User: The target is a DUF6862 domain-containing protein from Escherichia coli.

Target sequence: MSEKTELEIAKQTLKNSKDPAEREKAQQKYDALLEKDISSDQEVIDACGNGKAATAGCATERAKAYAAKAGYETGNYNNQASNMYPDAYGQIVNLLNITSVDAQNQQQVKDAMVTYAMT

Starting nanobody, numbered sequentially: QVQLVESGGGLVQAGASLRLSCAASGSIDPYDIITMGWYRQAPGKQRELVAAITASGRRTNYADSVKGRFTISRDRAKNMVYLQMNSLKPEDTAVYYCNFAWRESHGYAESWGQGTQVTVSS

In silico complex, binder last:
């Protein structure tokens, strides 16, 4: 939750700030957080993919993502964090969608992060 | 829609150099880009990674067959990626495709170029 929210805040700074120093700091923060956030999401994908959807490891990782999703759904309709941070919320929803048992039965999980998973 | 356009391919002799360029057009913000890369496909073979770079420039990845000969680089502000190909060999003959991957609100997206032919004669 906090990494995806911090990414969204850093992106807004990059879009809105005209201060070169502020923009440079935000860019460095964004780049470091993006790689960390993608690596964290890849842990969920790795735990759930390749026929492992029913494993305790997959359930454990998905429970973390569900807890993070629930955190964005607190508050009233106009003040929900999901409305304040729609990109962060959408990334969590996507992660749960592509790691579901239904998605794995359709073999959709394997490609979600392949491009970024550069070694 | 994001369109990728490759340029710089052609017919060359073994040992020559080529520089491929790829431009992304459309509505990608440079900050949303995650990776850029070059893949190639020779007739009768599967598409394979040649080189990839993160948008930050912090990581690169090269196929073993091109290490030391090819160099990937990018211009993040212009949404451009380049492949400098030195010491070309006939086995480098293929259609070369660029690929961009970026982040969207509900996941990730990627696009592929139409390809540019590189032919290396012996």
């Amino acid at each position: 939750m906090s990494e995806k929210t911090e990414l969204e805040i850093a992106k807004q700074t990059l879009k809105n700030s005209k201060d070169p120093a502020e923009r440079e700091k935000a860019q460095q923060k964004y780049d470091a957080l993006l790689e960390k956030d993608i690596s964290s999401d890849q842990e969920v994908i790795d735990a759930c993919g390749n026929g492992k959807a029913a494993t305790a490891g997959c359930a454990t990782e998905r429970a973390k993502a569900y807890a993070a999703k629930a955190g964005y759904e607190t508050g009233n309709y106009n003040n929900q964090a999901s409305n304040m941070y729609p990109d962060a919320y959408g990334q969590i929803v996507n992660l749960l969608n592509i790691t579901s048992v239904d998605a794995q039965n359709q073999q959709q999980v394997k490609d979600a992060m392949v491009t970024y998973a550069m070694t | 829609q994001v369109q990728l356009v490759e340029s710089g391919g052609g017919l060359v002799q073994a040992g020559a150099s080529l520089r491929l360029s790829c431009a992304a057009s459309g509505s990608i913000d440079p900050y949303d880009i995650i990776t850029m890369g070059w893949y190639r496909q020779a007739p009768g073979k599967q598409r394979e990674l040649v080189a990839a770079i993160t948008a930050s420039g912090r990581r690169t990845n090269y196929a073993d067959s091109v290490k030391g000969r090819f160099t990937i680089s990018r211009d993040r502000a212009k949404n451009m990626v380049y492949l400098q190909m030195n010491s070309l060999k006939p086995e480098d003959t293929a259609v070369y495709y660029c690929n961009f991957a970026w982040r969207e609100s509900h996941g990730y997206a990627e696009s592929w170029g139409q390809g540019t032919q590189v032919t290396v004669s012996s």

All structures and outcomes here are computed, with no measurements behind them.

Y108 in the binder's CDR3 rests against target I38. Does Y108H enhance binding?

Model: No, it is predicted to reduce binding. Histidine finds no stable contact, and binder I34 and T35 both lose their packing against target Y116. The smaller, more polar ring probably covers this hydrophobic patch less well.

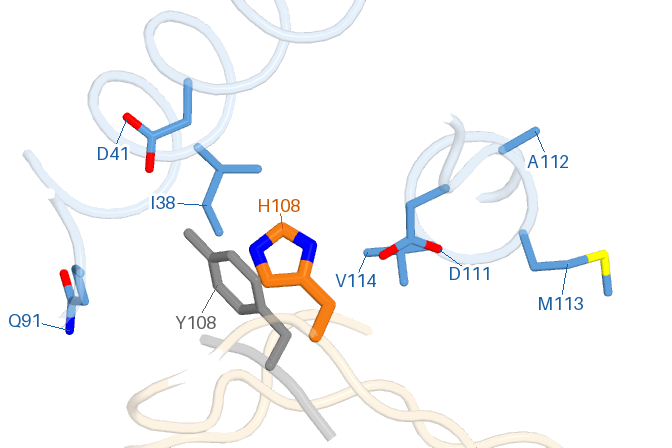
Y108H near target I38, D41 and Q91, with the old side chain gray, the new one orange and target residues blue. The close-ups each come from a single predicted structure, whose polar contacts are dashed; the text follows the consensus of the predictions, so the two can differ.

User: Quick check on Y108Q, replacing the same ring beside target I38: gain, loss, or wash?

Model: A large predicted loss. The mutant has no reliable bound arrangement. With histidine worse and glutamine far worse, the position seems to favor a large aromatic side chain.

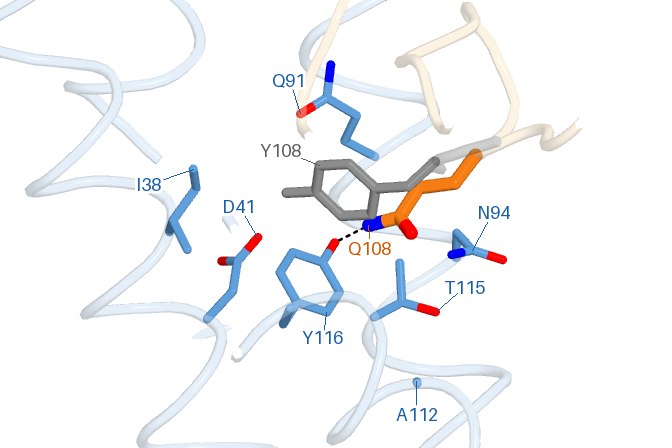
Y108Q with target I38, T115 and Y116.

User: N61 in CDR2 grazes target M118 and T119. True or false: N61T would boost affinity.

Model: False; predicted affinity goes down. Threonine makes no lasting contact, the binder shifts, and its I34 leaves target Y116. A shorter, branched side chain may fail to reach the end of the target chain.

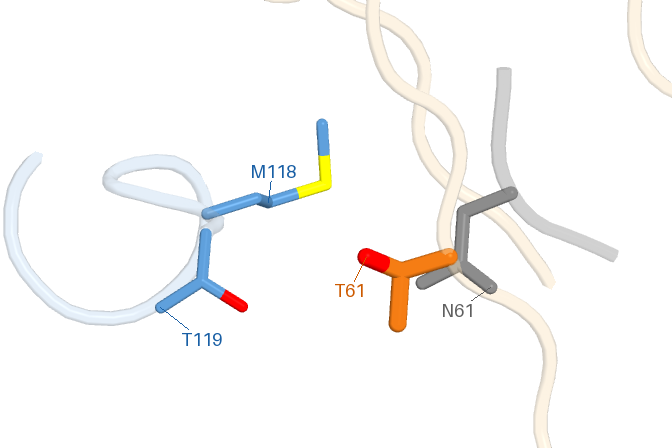
N61T beside target M118 and T119.

User: I53 in CDR2 only brushes target M118. How does I53P alter recognition?

Model: Modelled recognition worsens greatly, and no dependable pose emerges. Since the original contact is so light, the likely cause is structural: proline removes a backbone hydrogen-bond donor and could distort CDR2.

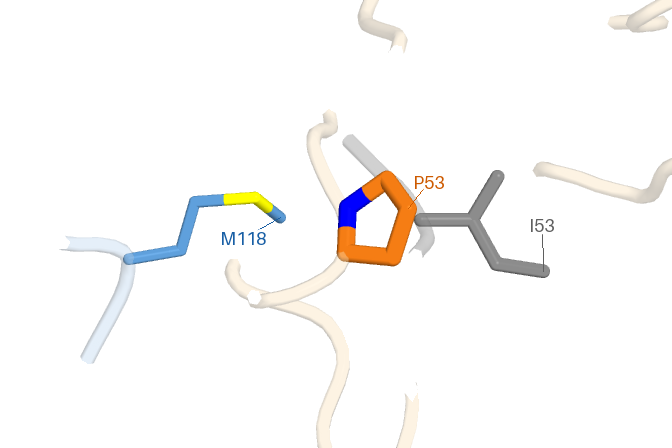
I53P overlaid on the baseline pose, with target M118.

User: Binder A52 also sits just within reach of target M118. Is A52L a help, a hindrance, or neither?

Model: A major hindrance, by prediction. The binder cannot be placed with confidence, so there are no new contacts to inspect. Leucine may need more room than this spot allows.

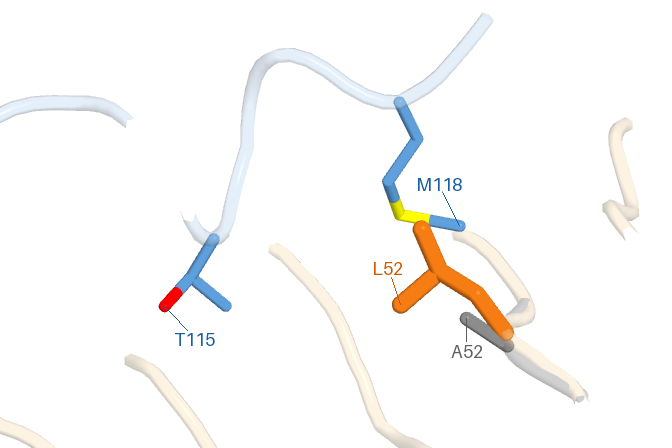
A52L overlaid on the baseline pose, with target T115 and M118.

User: S56 in CDR2 lies against target D31. Does S56E enhance binding?

Model: No, computed binding falls sharply. Glutamate still meets target D31 but brings its negative charge close to target E35, and binder I34 and T35 lose target Y116. Repulsion from this acidic helix face is the likely cause.

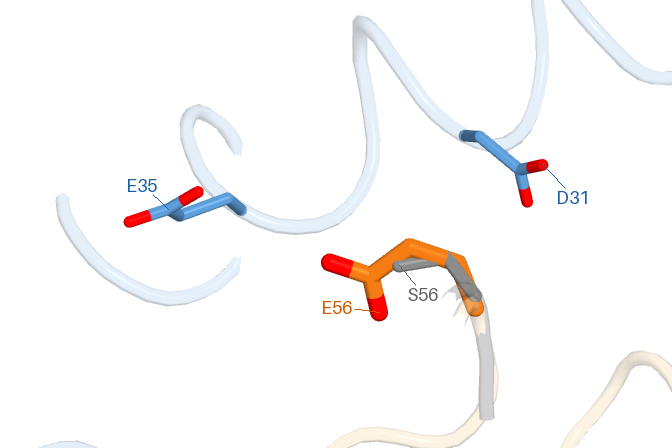
S56E beside target D31 and E35.

User: R58 in CDR2 skims target D31, A32 and E35. R58L: gain, loss, or wash?

Model: A predicted gain, making this mutant the baseline. Leucine packs against target D31 and E35. Binder Y31 trades its hydrogen bond with target R23 for one with Q27, and binder T35 bonds to the backbone of target T115. Even acidic residues have carbon atoms to pack against, and a compact hydrophobe may use them better than a loosely held arginine.

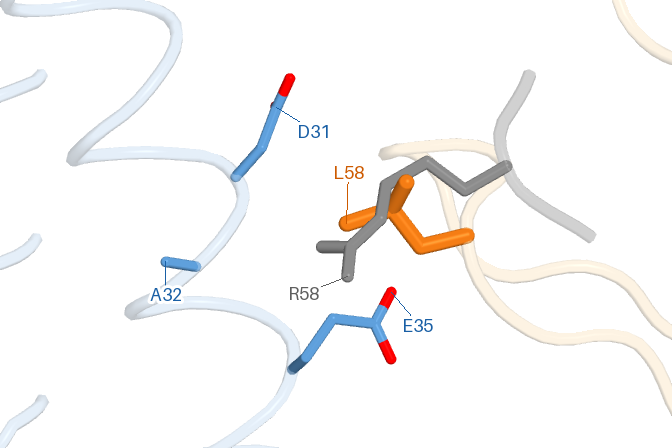
R58L with target D31, A32 and E35.

User: Binder D29 and R59 form salt bridges with target K15 and E35 respectively, while binder N61 hydrogen-bonds to the backbone of target A117. True or false: D29W/R59I/N61R would boost affinity.

Model: False; expected affinity drops steeply, with no trustworthy pose. Removing two salt bridges could explain that, but the three mutations cannot be judged separately.

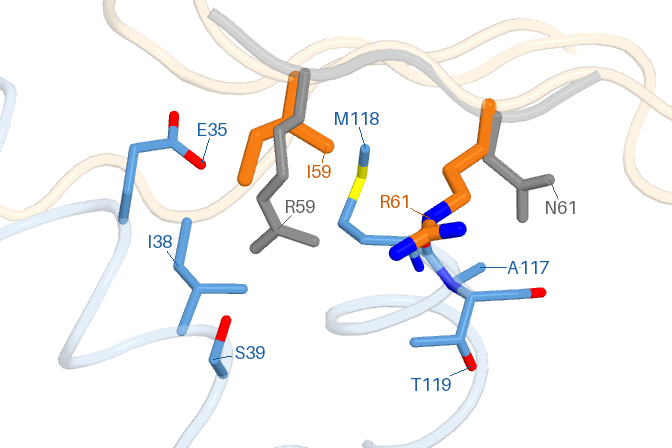
R59I/N61R overlaid on the baseline pose, with target E35, A117 and M118.

User: N99 in CDR3 has marginal contact with target V114. How does N99G alter recognition?

Model: Predicted recognition is about unchanged, so the baseline keeps N99. Glycine just reaches target M118. Binder Y108 gains a hydrogen bond to target D41 while binder R59 loses packing against target E35 and M118, changes that may cancel.

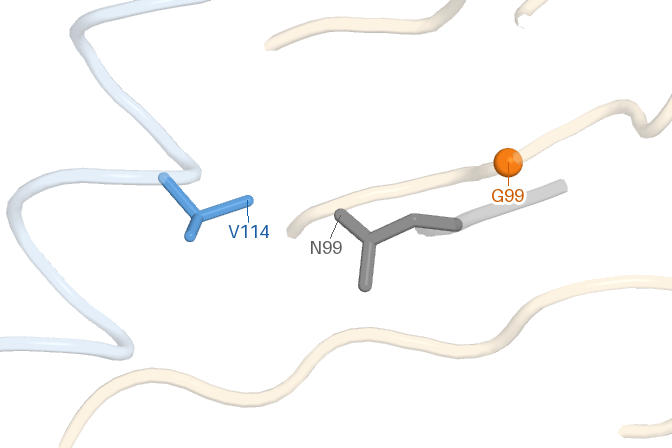
N99G with target V114.

User: Binder T60 lightly touches target M118, binder E104 grazes target Q91, and binder H106 brushes target G90 and N94. What is your verdict on T60I/E104G/H106Y: help, hindrance, or neither?

Model: A predicted help, and all three join the baseline. I60 still only skims target M118, G104 lightly meets target D87, G90 and Q91, and Y106 has no stable partner. Binder I34 moves its packing from target I38 to L34. These contacts do not explain the gain, and no single mutation can take credit.

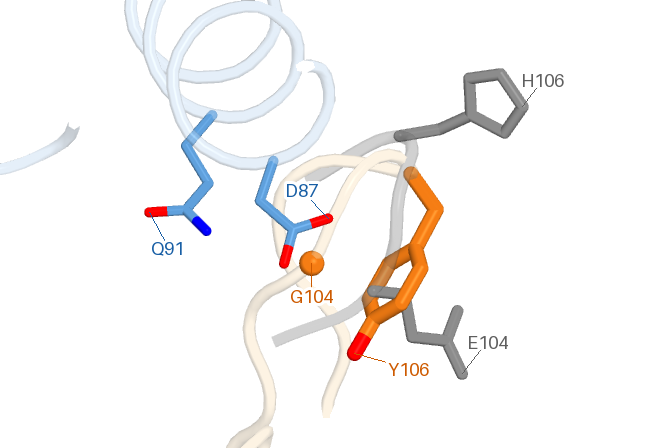
E104G/H106Y with target D87 and Q91.

User: Binder I34 rests on target L34 and Y116, binder R59 pairs with target E35, and binder G107 grazes target G90, Q91 and N94. Does I34F/R59D/G107N enhance binding?

Model: No, modelled binding weakens. The pose shifts, F34 adds contacts with target I38 and M113, and N107 hardly reaches target N94. D59 puts a negative charge beside target E35 where there was a salt bridge, which may outweigh the extra packing.

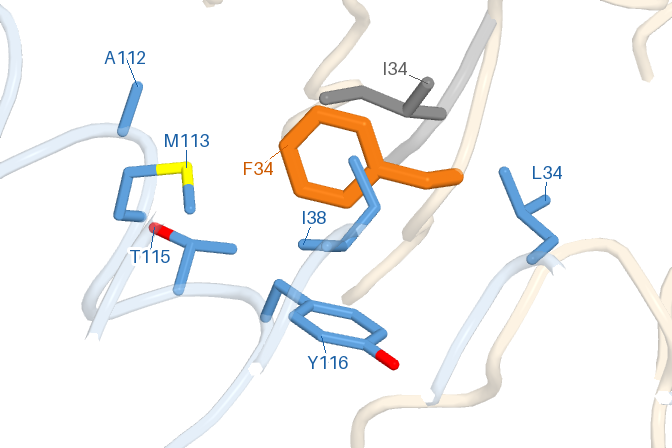
I34F among target L34, I38, M113 and Y116.

User: Next is L58K/R59M/G107L. Binder L58 covers target D31 and E35, binder R59 bridges to that E35, and binder G107 skims the target helix around Q91. Gain, loss, or wash?

Model: A predicted loss. L107 packs against target D41, Q91, N94 and L95, but K58 only brushes target D31 and A32. M59 touches target E35 and T119 without a salt bridge, and binder T54 loses its hydrogen bond to target E35. The added CDR3 contacts apparently cannot repay what CDR2 gives up.

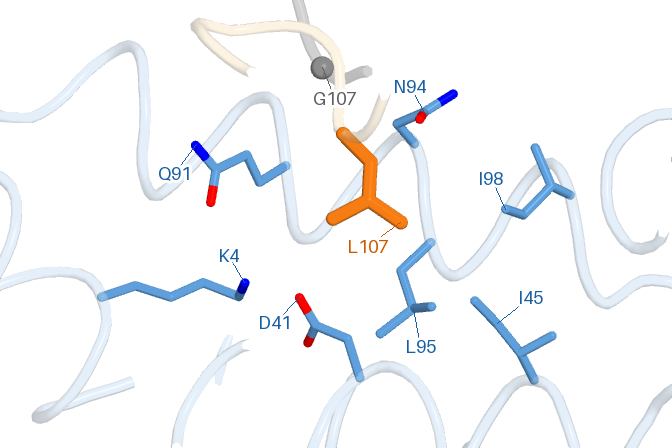
G107L among target D41, Q91, N94 and L95.

User: Binder D32 pairs with target K11 but lies near acidic target D87. Binder L58 rests on target D31 and E35, and binder I60 grazes target M118. True or false: D32F/L58F/I60V would boost affinity.

Model: False; computed affinity goes far down. F32 packs against target D87, F58 covers target D31, A32 and E35, and V60 has no steady partner. Losing the D32 salt bridge may matter, though binder D29 picks up target K11, so the contacts leave the size of the drop unexplained.

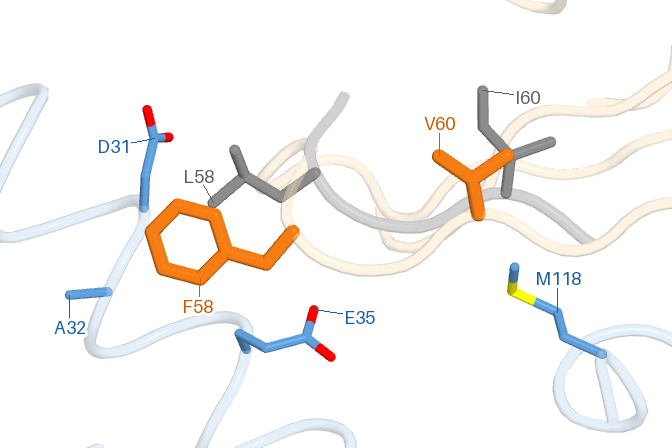
L58F/I60V with target D31, A32, E35 and M118.

User: Binder D29 pairs with target K15, binder I34 contacts target L34 and Y116, and binder E110 hydrogen-bonds to target T115. How does D29W/I34H/E110K alter recognition?

Model: Recognition is predicted to worsen greatly. W29 lies across target K11, L14 and K15 without the salt bridge, H34 keeps only target Y116, and K110 forms a salt bridge with target D111. That new pair may be too little to offset CDR1's lost charge pairing and more polar position 34.

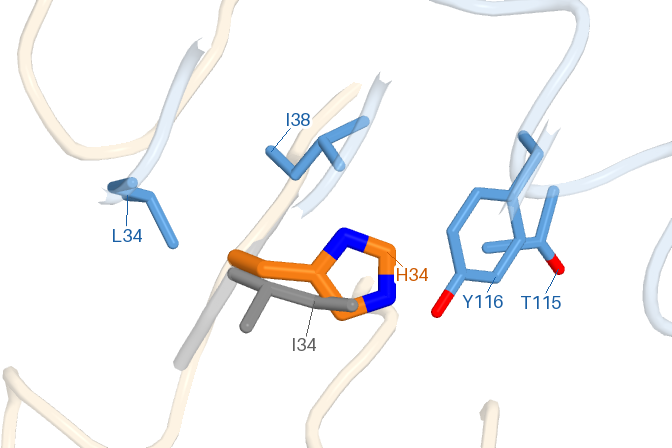
I34H with target L34, I38 and Y116.

User: T35 in CDR1 sits against target M118. Is T35I a help, a hindrance, or neither?

Model: A help in the predictions, and it enters the baseline. Isoleucine contacts target I38, T115, Y116 and T119, and binder R59 gains a hydrogen bond to target S39. It keeps threonine's branched shape while swapping the hydroxyl for more hydrocarbon, which probably suits this largely nonpolar patch.

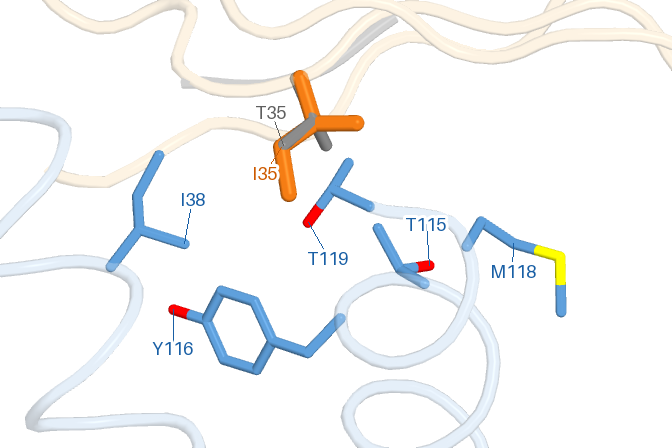
T35I among target I38, T115, Y116 and T119.

User: Binder I33 brushes target Y30, binder R59 bonds to target E35 and S39, and binder Y108 now lies on target A112 and Y116 and hydrogen-bonds to T115. Does I33T/R59Y/Y108H enhance binding?

Model: No, predicted binding is much weaker, with no convincing pose. Y108H is already unfavorable alone in the starting design, and removing the R59 bonds plausibly adds to the damage, though each mutation's share is unknown.

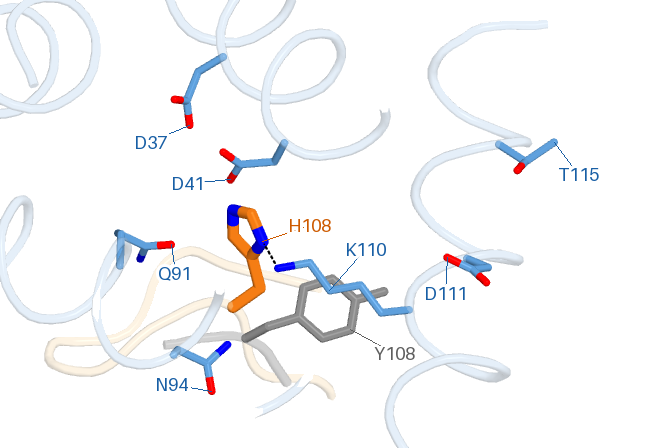
Y108H with target D41, Q91, D111 and T115.

User: Which design comes out best overall?

Model: The one carrying T35I/R58L/T60I/E104G/H106Y. It is predicted to bind far better than the starting nanobody, with a confidently modelled interface.

Its sequence: QVQLVESGGGLVQAGASLRLSCAASGSIDPYDIIIMGWYRQAPGKQRELVAAITASGLRINYADSVKGRFTISRDRAKNMVYLQMNSLKPEDTAVYYCNFAWRGSYGYAESWGQGTQVTVSS

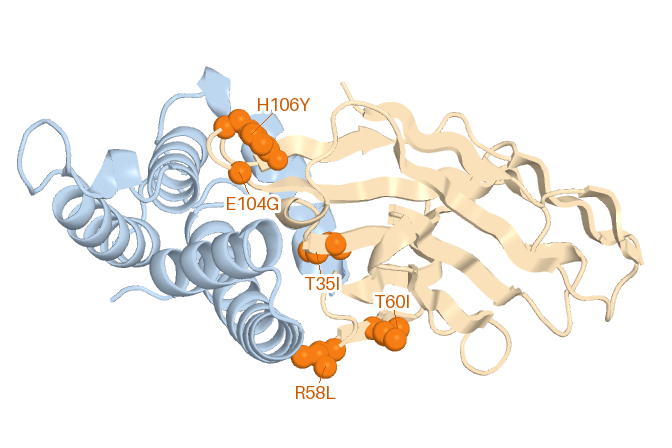
The final complex, with the target pale blue, the binder pale orange and the mutated side chains as orange spheres.

User: What does this target want from a binder?

Model: The predictions favor hydrophobic packing flanked by matched charges. The clearest gains are isoleucine at binder position 35, against target I38 and Y116, and leucine at binder position 58, against target D31 and E35. At binder position 108, tyrosine beats histidine and glutamine.

They also favor keeping binder D29 and D32 opposite target K15 and K11, binder I34 on target L34 and Y116, and binder R59 opposite target E35. Every mutant replacing these fares worse, though always alongside other mutations. Binder R76 and R103 make further salt bridges to the target's acidic helix, but are untested.

On the binder, the predictions argue against negative charge facing target D31 and E35, leucine's bulk at 52, proline at 53 and threonine at 61. They also caution against trading an existing salt bridge for extra packing.